The target was the cell division protein ZapA from Alphaproteobacteria.

Target sequence: MPLVKLMIDKVHYEIECKEGEEILLRESEELLNEMFEKNSQIKNLPQSKKYLMMSLLLAGEVSILKREGKKKEIDLKKIMSELEELEDIVEKKLDG

Starting nanobody, numbered sequentially along the chain: QVQLQESGGGLVQPGGSLRLSCAASGRSISDFVVSWFRQAPGKEREFVAVAIQIYGVAFYADSVQGRFTVSRDDAKNTVYLQMNSLKPEDTAVYYCAIQEFRNPLEGPKYWGQGTQVTVSA

Every structure and effect on binding described here was computed, not measured in an experiment.

## Design 1: positions 50 and 102

The starting nanobody served as the baseline for V50->F/R102->H. In CDR2, V50 lay against target M53, while R102 in CDR3 touched target I64 and formed salt bridges with E61 and E68. Predicted affinity decreased sharply, and the baseline was kept. F50 additionally reached target I42, but H102 only grazed E61 and I64. Histidine is shorter than arginine and mostly uncharged, so the lost salt bridges were a likely cause, although F50 may have contributed.

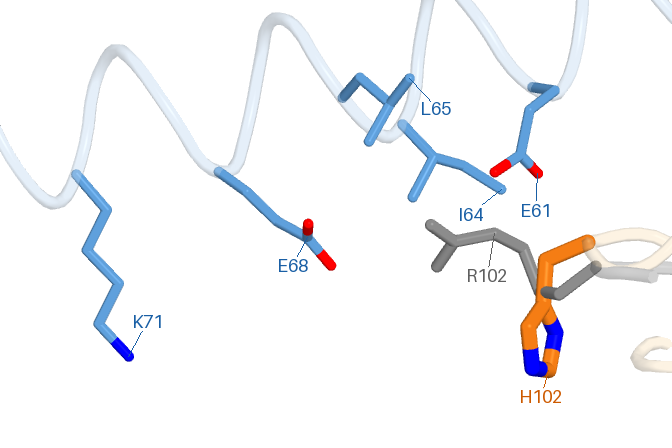
R102->H is shown near target E61, I64 and E68, with the old side chain gray, the new one orange and target residues blue. Only one of the repeated predictions is pictured each time, with dashes for its possible hydrogen bonds; the text counts only contacts that most of the models share.

## Design 2: positions 35 and 57

S35->E/V57->I changed a CDR1 serine that hydrogen-bonded to target Q41 and a CDR2 valine that brushed target L56. The pair was computed to be unfavorable and was dropped. Both contacts survived, and CDR3 gained backbone hydrogen bonds to target K38 and E61. However, binder I52 and F59 lost their packing against target L56 and L45, respectively, which may have outweighed the polar gains.

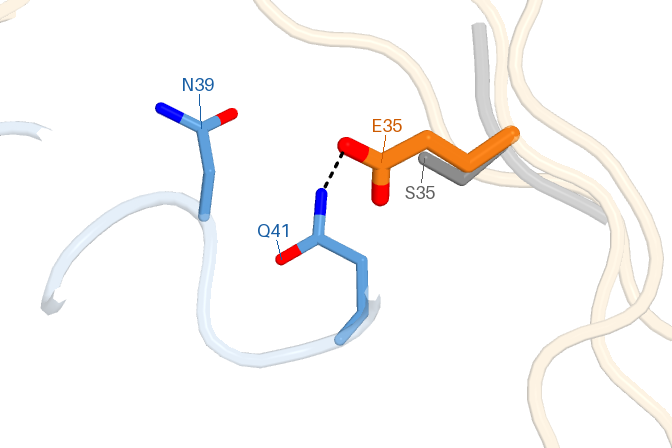
S35->E is shown beside target N39 and Q41.

## Design 3: positions 99 and 104

Q99->K/P104->V altered two CDR3 residues. Q99 had hydrogen-bonded to target N39, as had the backbone of P104, which also rested on target M35 and L57. Predicted affinity increased, and this design became the baseline. K99 now made only marginal contact with N39, and V104 packed against L57 alone. These reduced contacts did not explain the gain, and neither substitution could be credited separately.

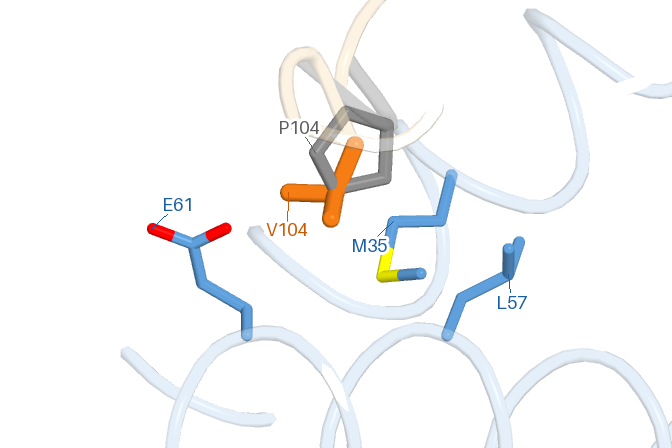
P104->V is shown with target M35, L57 and E61.

## Design 4: positions 33 and 109

Before V33->I/K109->F, V33 in CDR1 lightly touched target M53 and L57, and K109 in CDR3 had no consistent partner. The change was predicted to be damaging and was not retained. I33 merely grazed target L57, and F109 brushed K38 and Q41. The added hydrophobic bulk found no firm packing, but the contacts gave no clear reason for the loss.

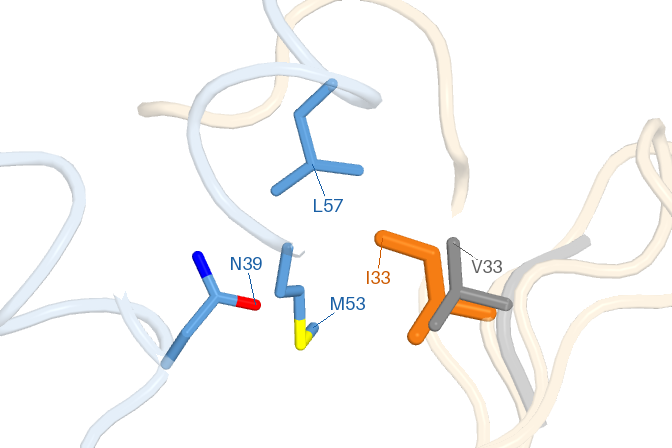
V33->I is shown near target N39, M53 and L57.

## Design 5: positions 104 and 108

V104->A/P108->L replaced CDR3 residues that lay against target L57 and Q41, respectively. The pair was predicted to be tolerated, with no clear gain, so the baseline stood. A104 packed against target M35 instead, L108 skimmed K38 and Q41, and binder K99 gained a hydrogen bond to target N39. Small gains and losses may have cancelled.

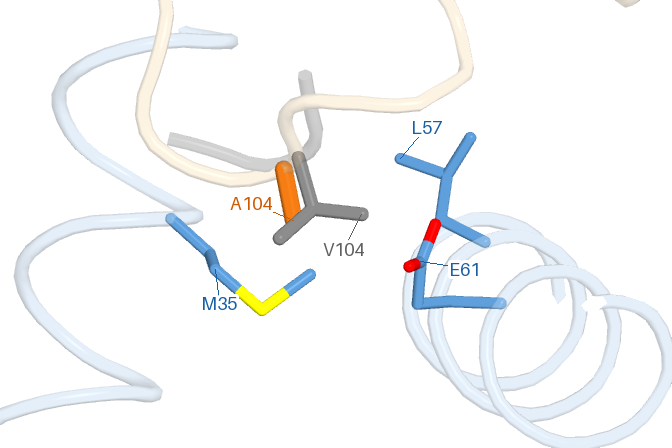
V104->A is shown with target M35, L57 and E61.

## Design 6: positions 52 and 105

I52->F/L105->K changed a CDR2 residue resting on target L56 and L57 and a CDR3 residue beside target E34. Predicted affinity decreased, and neither substitution was kept. F52 added contact with target M53, while K105 reached L31 and formed a salt bridge with E34. Elsewhere, binder S35 lost its hydrogen bond to target Q41, and binder F59 exchanged target K49 for L56. Accommodating the new side chains may have disturbed the surrounding fit.

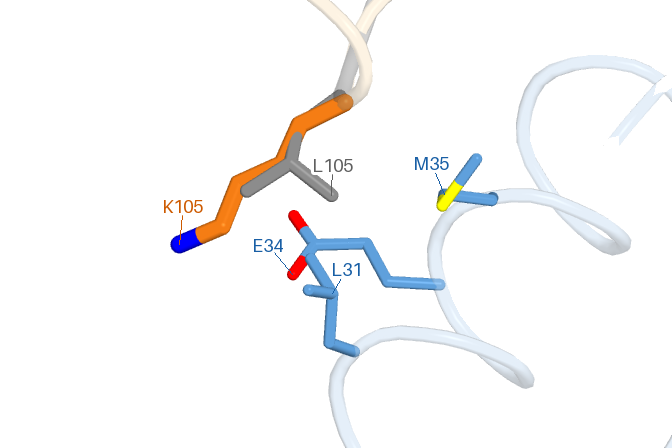
L105->K is shown beside target L31, E34 and M35.

## Design 7: positions 50 and 59

In CDR2, V50->M/F59->D replaced two residues that contacted target M53, with F59 also covering K49 and L52. The result was computed to be unfavorable, leaving the baseline in place. M50 reached target I42, and D59 formed a salt bridge with target K49 but lost L52. An ion pair was probably poor compensation for removing an aromatic ring from this largely nonpolar patch, though the effect of M50 was not isolated.

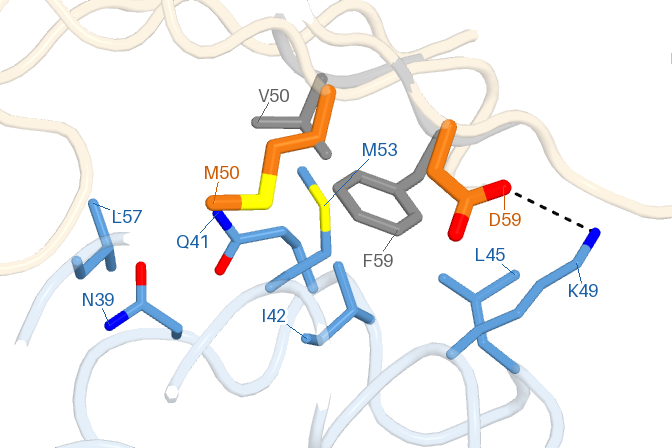
V50->M/F59->D is shown with target I42, L45, K49 and M53.

## Design 8: positions 104 and 108

V104->E/P108->R placed charges where the binder had packed against target L57 and Q41. Predicted affinity was essentially unchanged, and the baseline was retained. E104 hydrogen-bonded to target N39, R108 found no lasting partner, and binder K99 gained hydrogen bonds to target N39 and the K38 backbone. These polar contacts may have offset the lost packing.

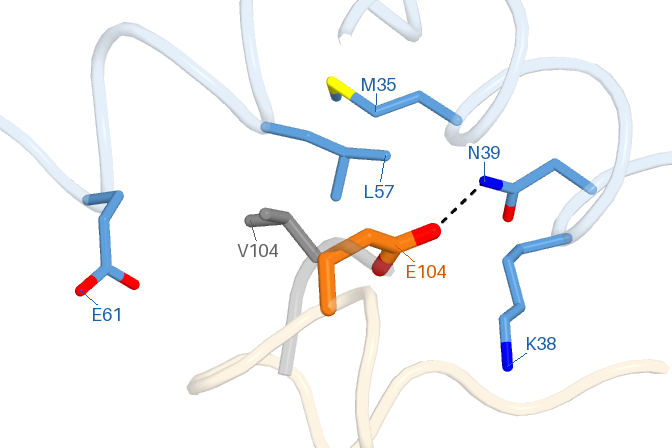
V104->E is shown near target M35, K38, N39 and L57.

## Design 9: positions 35 and 102

S35->R/R102->Y replaced the serine bonded to target Q41 and the arginine paired with target E61 and E68. This design was predicted to be severely damaging and was discarded. R35 bonded to target N39 instead. Y102 kept contact with target I64 but formed neither salt bridge, suggesting that packing alone could not replace the positive charge. The much larger residue at binder position 35 may have added to the cost.

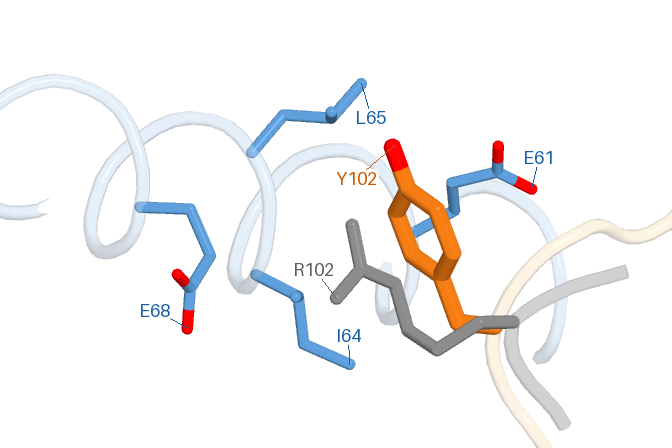
R102->Y is shown with target E61, I64, L65 and E68.

## Design 10: positions 52 and 102

I52->V/R102->S shortened two binder side chains. I52 had contacted target L56 and L57, and R102 had engaged E61, I64 and E68. A large decrease in predicted affinity followed, so the baseline stayed. V52 scarcely reached L57, and S102 only brushed E61 and I64. The smaller residues probably gave up both hydrophobic packing and charge pairing along this helical surface.

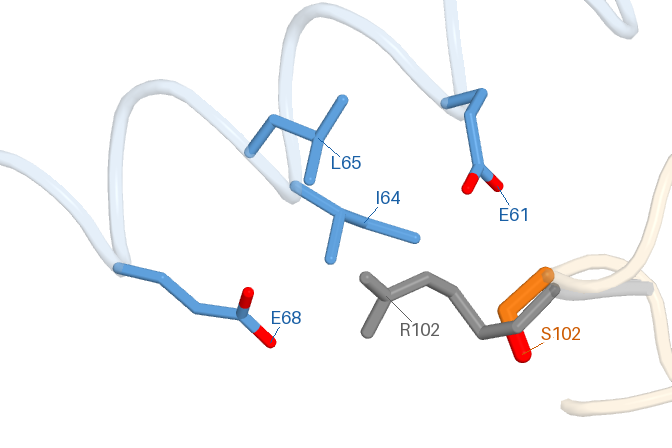
R102->S is shown near target E61, I64, L65 and E68.

## Design 11: positions 35 and 108

S35->N/P108->I changed two binder neighbors of target Q41: S35 hydrogen-bonded to it and P108 lay against it. The pair was predicted to be advantageous and joined K99 and V104 in the new baseline. N35 kept the hydrogen bond, whereas I108 had no persistent target contact. The amide may have suited Q41 better, or removing proline may have relaxed CDR3, but the contacts did not settle the cause.

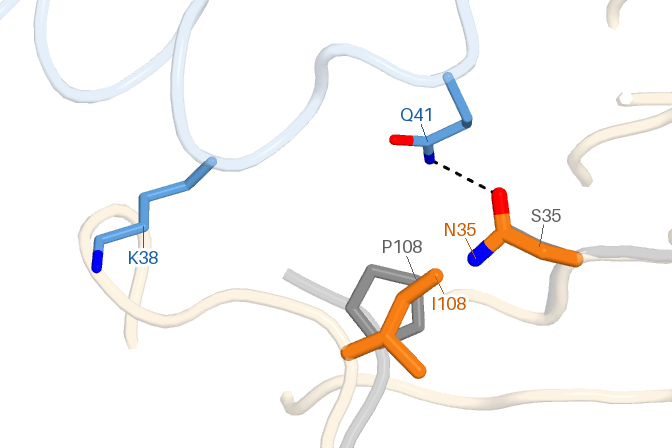
S35->N/P108->I is shown beside target K38 and Q41.

## Design 12: positions 59 and 101

F59->K/F101->D exchanged two aromatic residues for charged ones. F59 in CDR2 had covered target L45, K49, L52 and M53, while F101 in CDR3 lay over L57, G60 and I64. The change was computed to be strongly unfavorable and was rejected. No reliable binding arrangement emerged, so new contacts could not be assigned. Charges are costly to bury, and placing them against two mostly nonpolar patches probably undermined the interface.

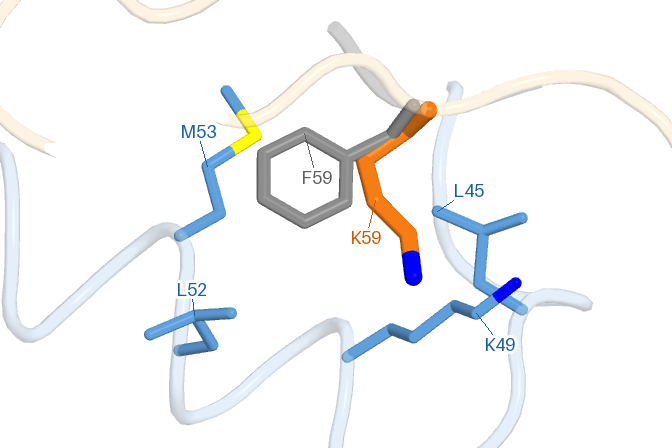
F59->K is shown near target L45, K49, L52 and M53, with the variant superimposed on the baseline's pose.

## Design 13: positions 59 and 102

F59->Y/R102->Y added a hydroxyl to the ring contacting target L45, K49, L52 and M53, and replaced the arginine bridging target E61 and E68. Predicted affinity decreased, and the baseline held. Y59 lost target L52, and Y102 retained only I64. The missing salt bridges were again a likely cost, perhaps softened by new contacts from binder V57 to target L56 and from binder V104 to target L58 and E61.

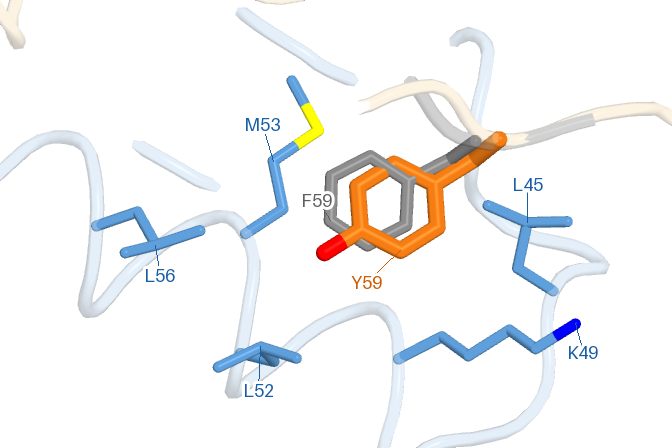
F59->Y is shown with target L45, K49, L52 and M53.

## Design 14: positions 55 and 105

Before Y55->I/L105->Y, Y55 in CDR2 rested on target L56 and hydrogen-bonded to the backbone of L56 and G60, while binder L105 touched target E34. The substitutions were predicted to be damaging and were set aside. I55 still contacted L56, and Y105 added target L31. An isoleucine side chain cannot form hydrogen bonds, making loss of the Y55 hydroxyl a plausible explanation.

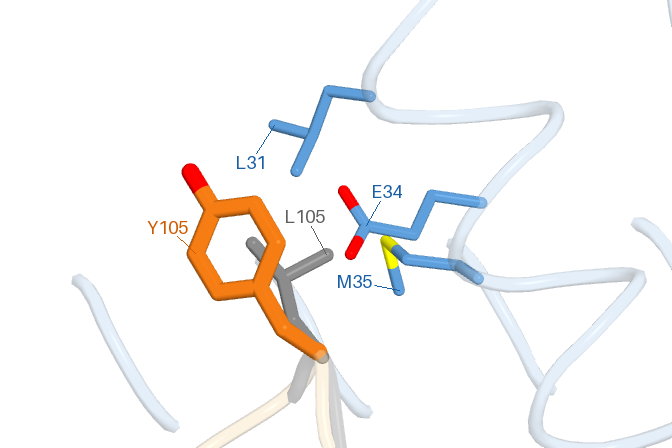
L105->Y is shown beside target L31, E34 and M35.

## Design 15: positions 35 and 104

N35->S/V104->P restored two starting residues. N35 had bonded to target Q41, and in this baseline V104 touched both target M35 and L57. The reversion was computed to be unfavorable, so N35 and V104 stayed. S35 preserved the hydrogen bond, but P104 packed only against target M35. Lost contact with L57 or a stiffer loop may have mattered, although the serine could also have been responsible.

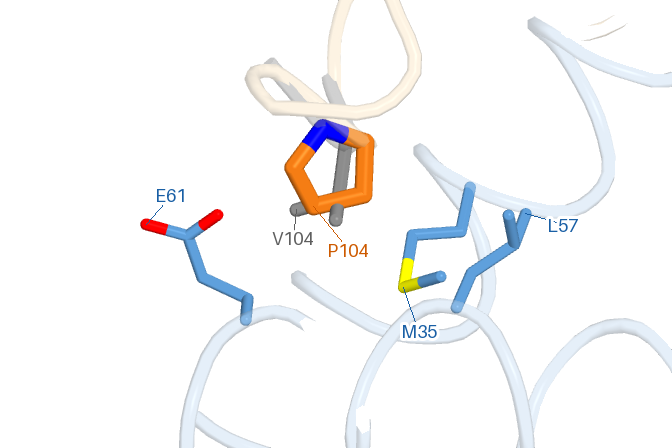
V104->P is shown with target M35, L57 and E61.

## Design 16: positions 35 and 99

N35->S/K99->N replaced the asparagine bonded to target Q41 and the lysine that lightly touched target N39. Predicted affinity decreased steeply, and the design was dropped. N99 hydrogen-bonded to both N39 and Q41, while S35 only grazed Q41. Since design 15 shared N35->S and lost less, K99 appeared to matter more than its sparse contacts implied.

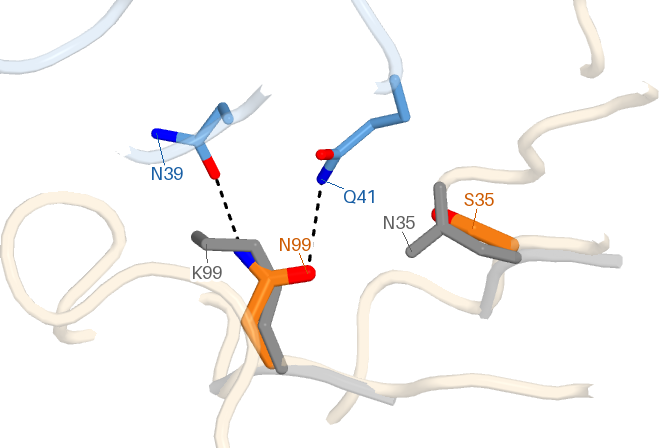
N35->S/K99->N is shown near target N39 and Q41.

## Design 17: positions 55 and 104

Y55->L/V104->A removed the tyrosine bonded to the target backbone at L56 and G60, and trimmed the valine lying on target M35 and L57. This combination was predicted to be damaging and was not carried forward. L55 packed against L56 without the hydrogen bonds, and A104 retained only M35. Because A104 had been tolerated in design 5, albeit in another background, losing the tyrosine seemed the likelier cause.

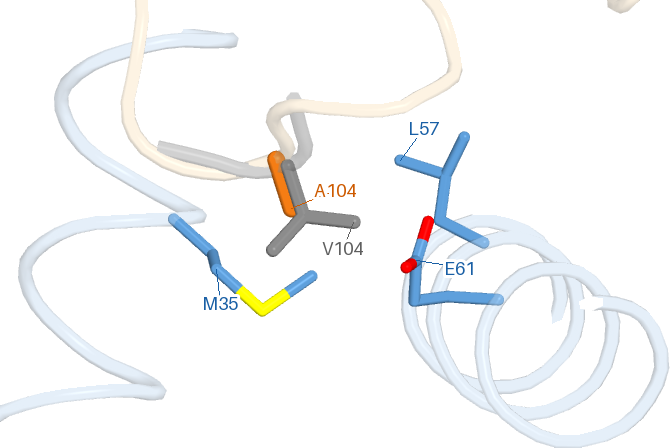
V104->A is shown beside target M35, L57 and E61.

## Design 18: positions 55 and 104

Y55->L/V104->R again replaced the tyrosine that engaged target L56 and G60, now with arginine in place of the valine on target M35 and L57. The pair was computed to be unfavorable, and the baseline remained. R104 contacted target M35 and L58, L55 kept only its packing against L56, and binder F59 lost target K49. The missing tyrosine hydrogen bonds, common to designs 14, 17 and 18, offered the simplest explanation.

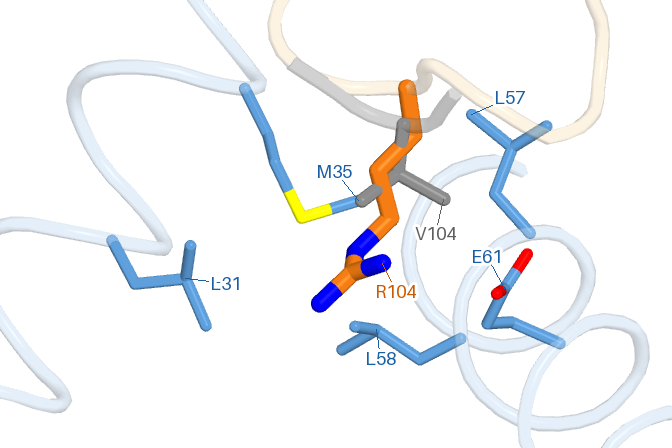
V104->R is shown with target M35, L57, L58 and E61.

## What the predictions favored

Design 11 was the best overall. It carried S35->N/Q99->K/P104->V/P108->I and showed a large increase in predicted affinity over the starting nanobody, with moderate confidence in the modelled interface.

Final sequence: QVQLQESGGGLVQPGGSLRLSCAASGRSISDFVVNWFRQAPGKEREFVAVAIQIYGVAFYADSVQGRFTVSRDDAKNTVYLQMNSLKPEDTAVYYCAIKEFRNVLEGIKYWGQGTQVTVSA

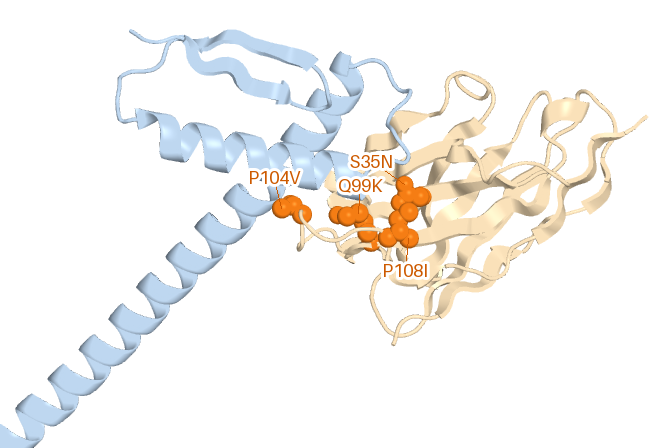
The final complex is shown with the target pale blue, the binder pale orange and the side chains that differ from the start as orange spheres.

The predictions favored a hydrophobic binder surface bordered by specific polar contacts. Aromatic F59 covered target L45, K49, L52 and M53, and aromatic F101 covered L57, G60 and I64. Binder V50 and I52 supplied aliphatic packing against target M53 and L57, while framework F37 and F47 met the target loop around Q41. Position 102 appeared to need a long, positive side chain for target E61 and E68, and position 55 a tyrosine able to hydrogen-bond to the target backbone.

The preferred combination also had a small, neutral partner for target Q41 at binder position 35, together with K99, V104 and I108. Positions 104 and 108 seemed the most permissive, although paired substitutions left individual contributions uncertain. The predictions argued against replacing R102 or Y55, putting charges in place of the two loop phenylalanines, or placing a long, charged residue at position 35. Extra hydrogen bonds or salt bridges brought no computed advantage when they came at the expense of existing packing.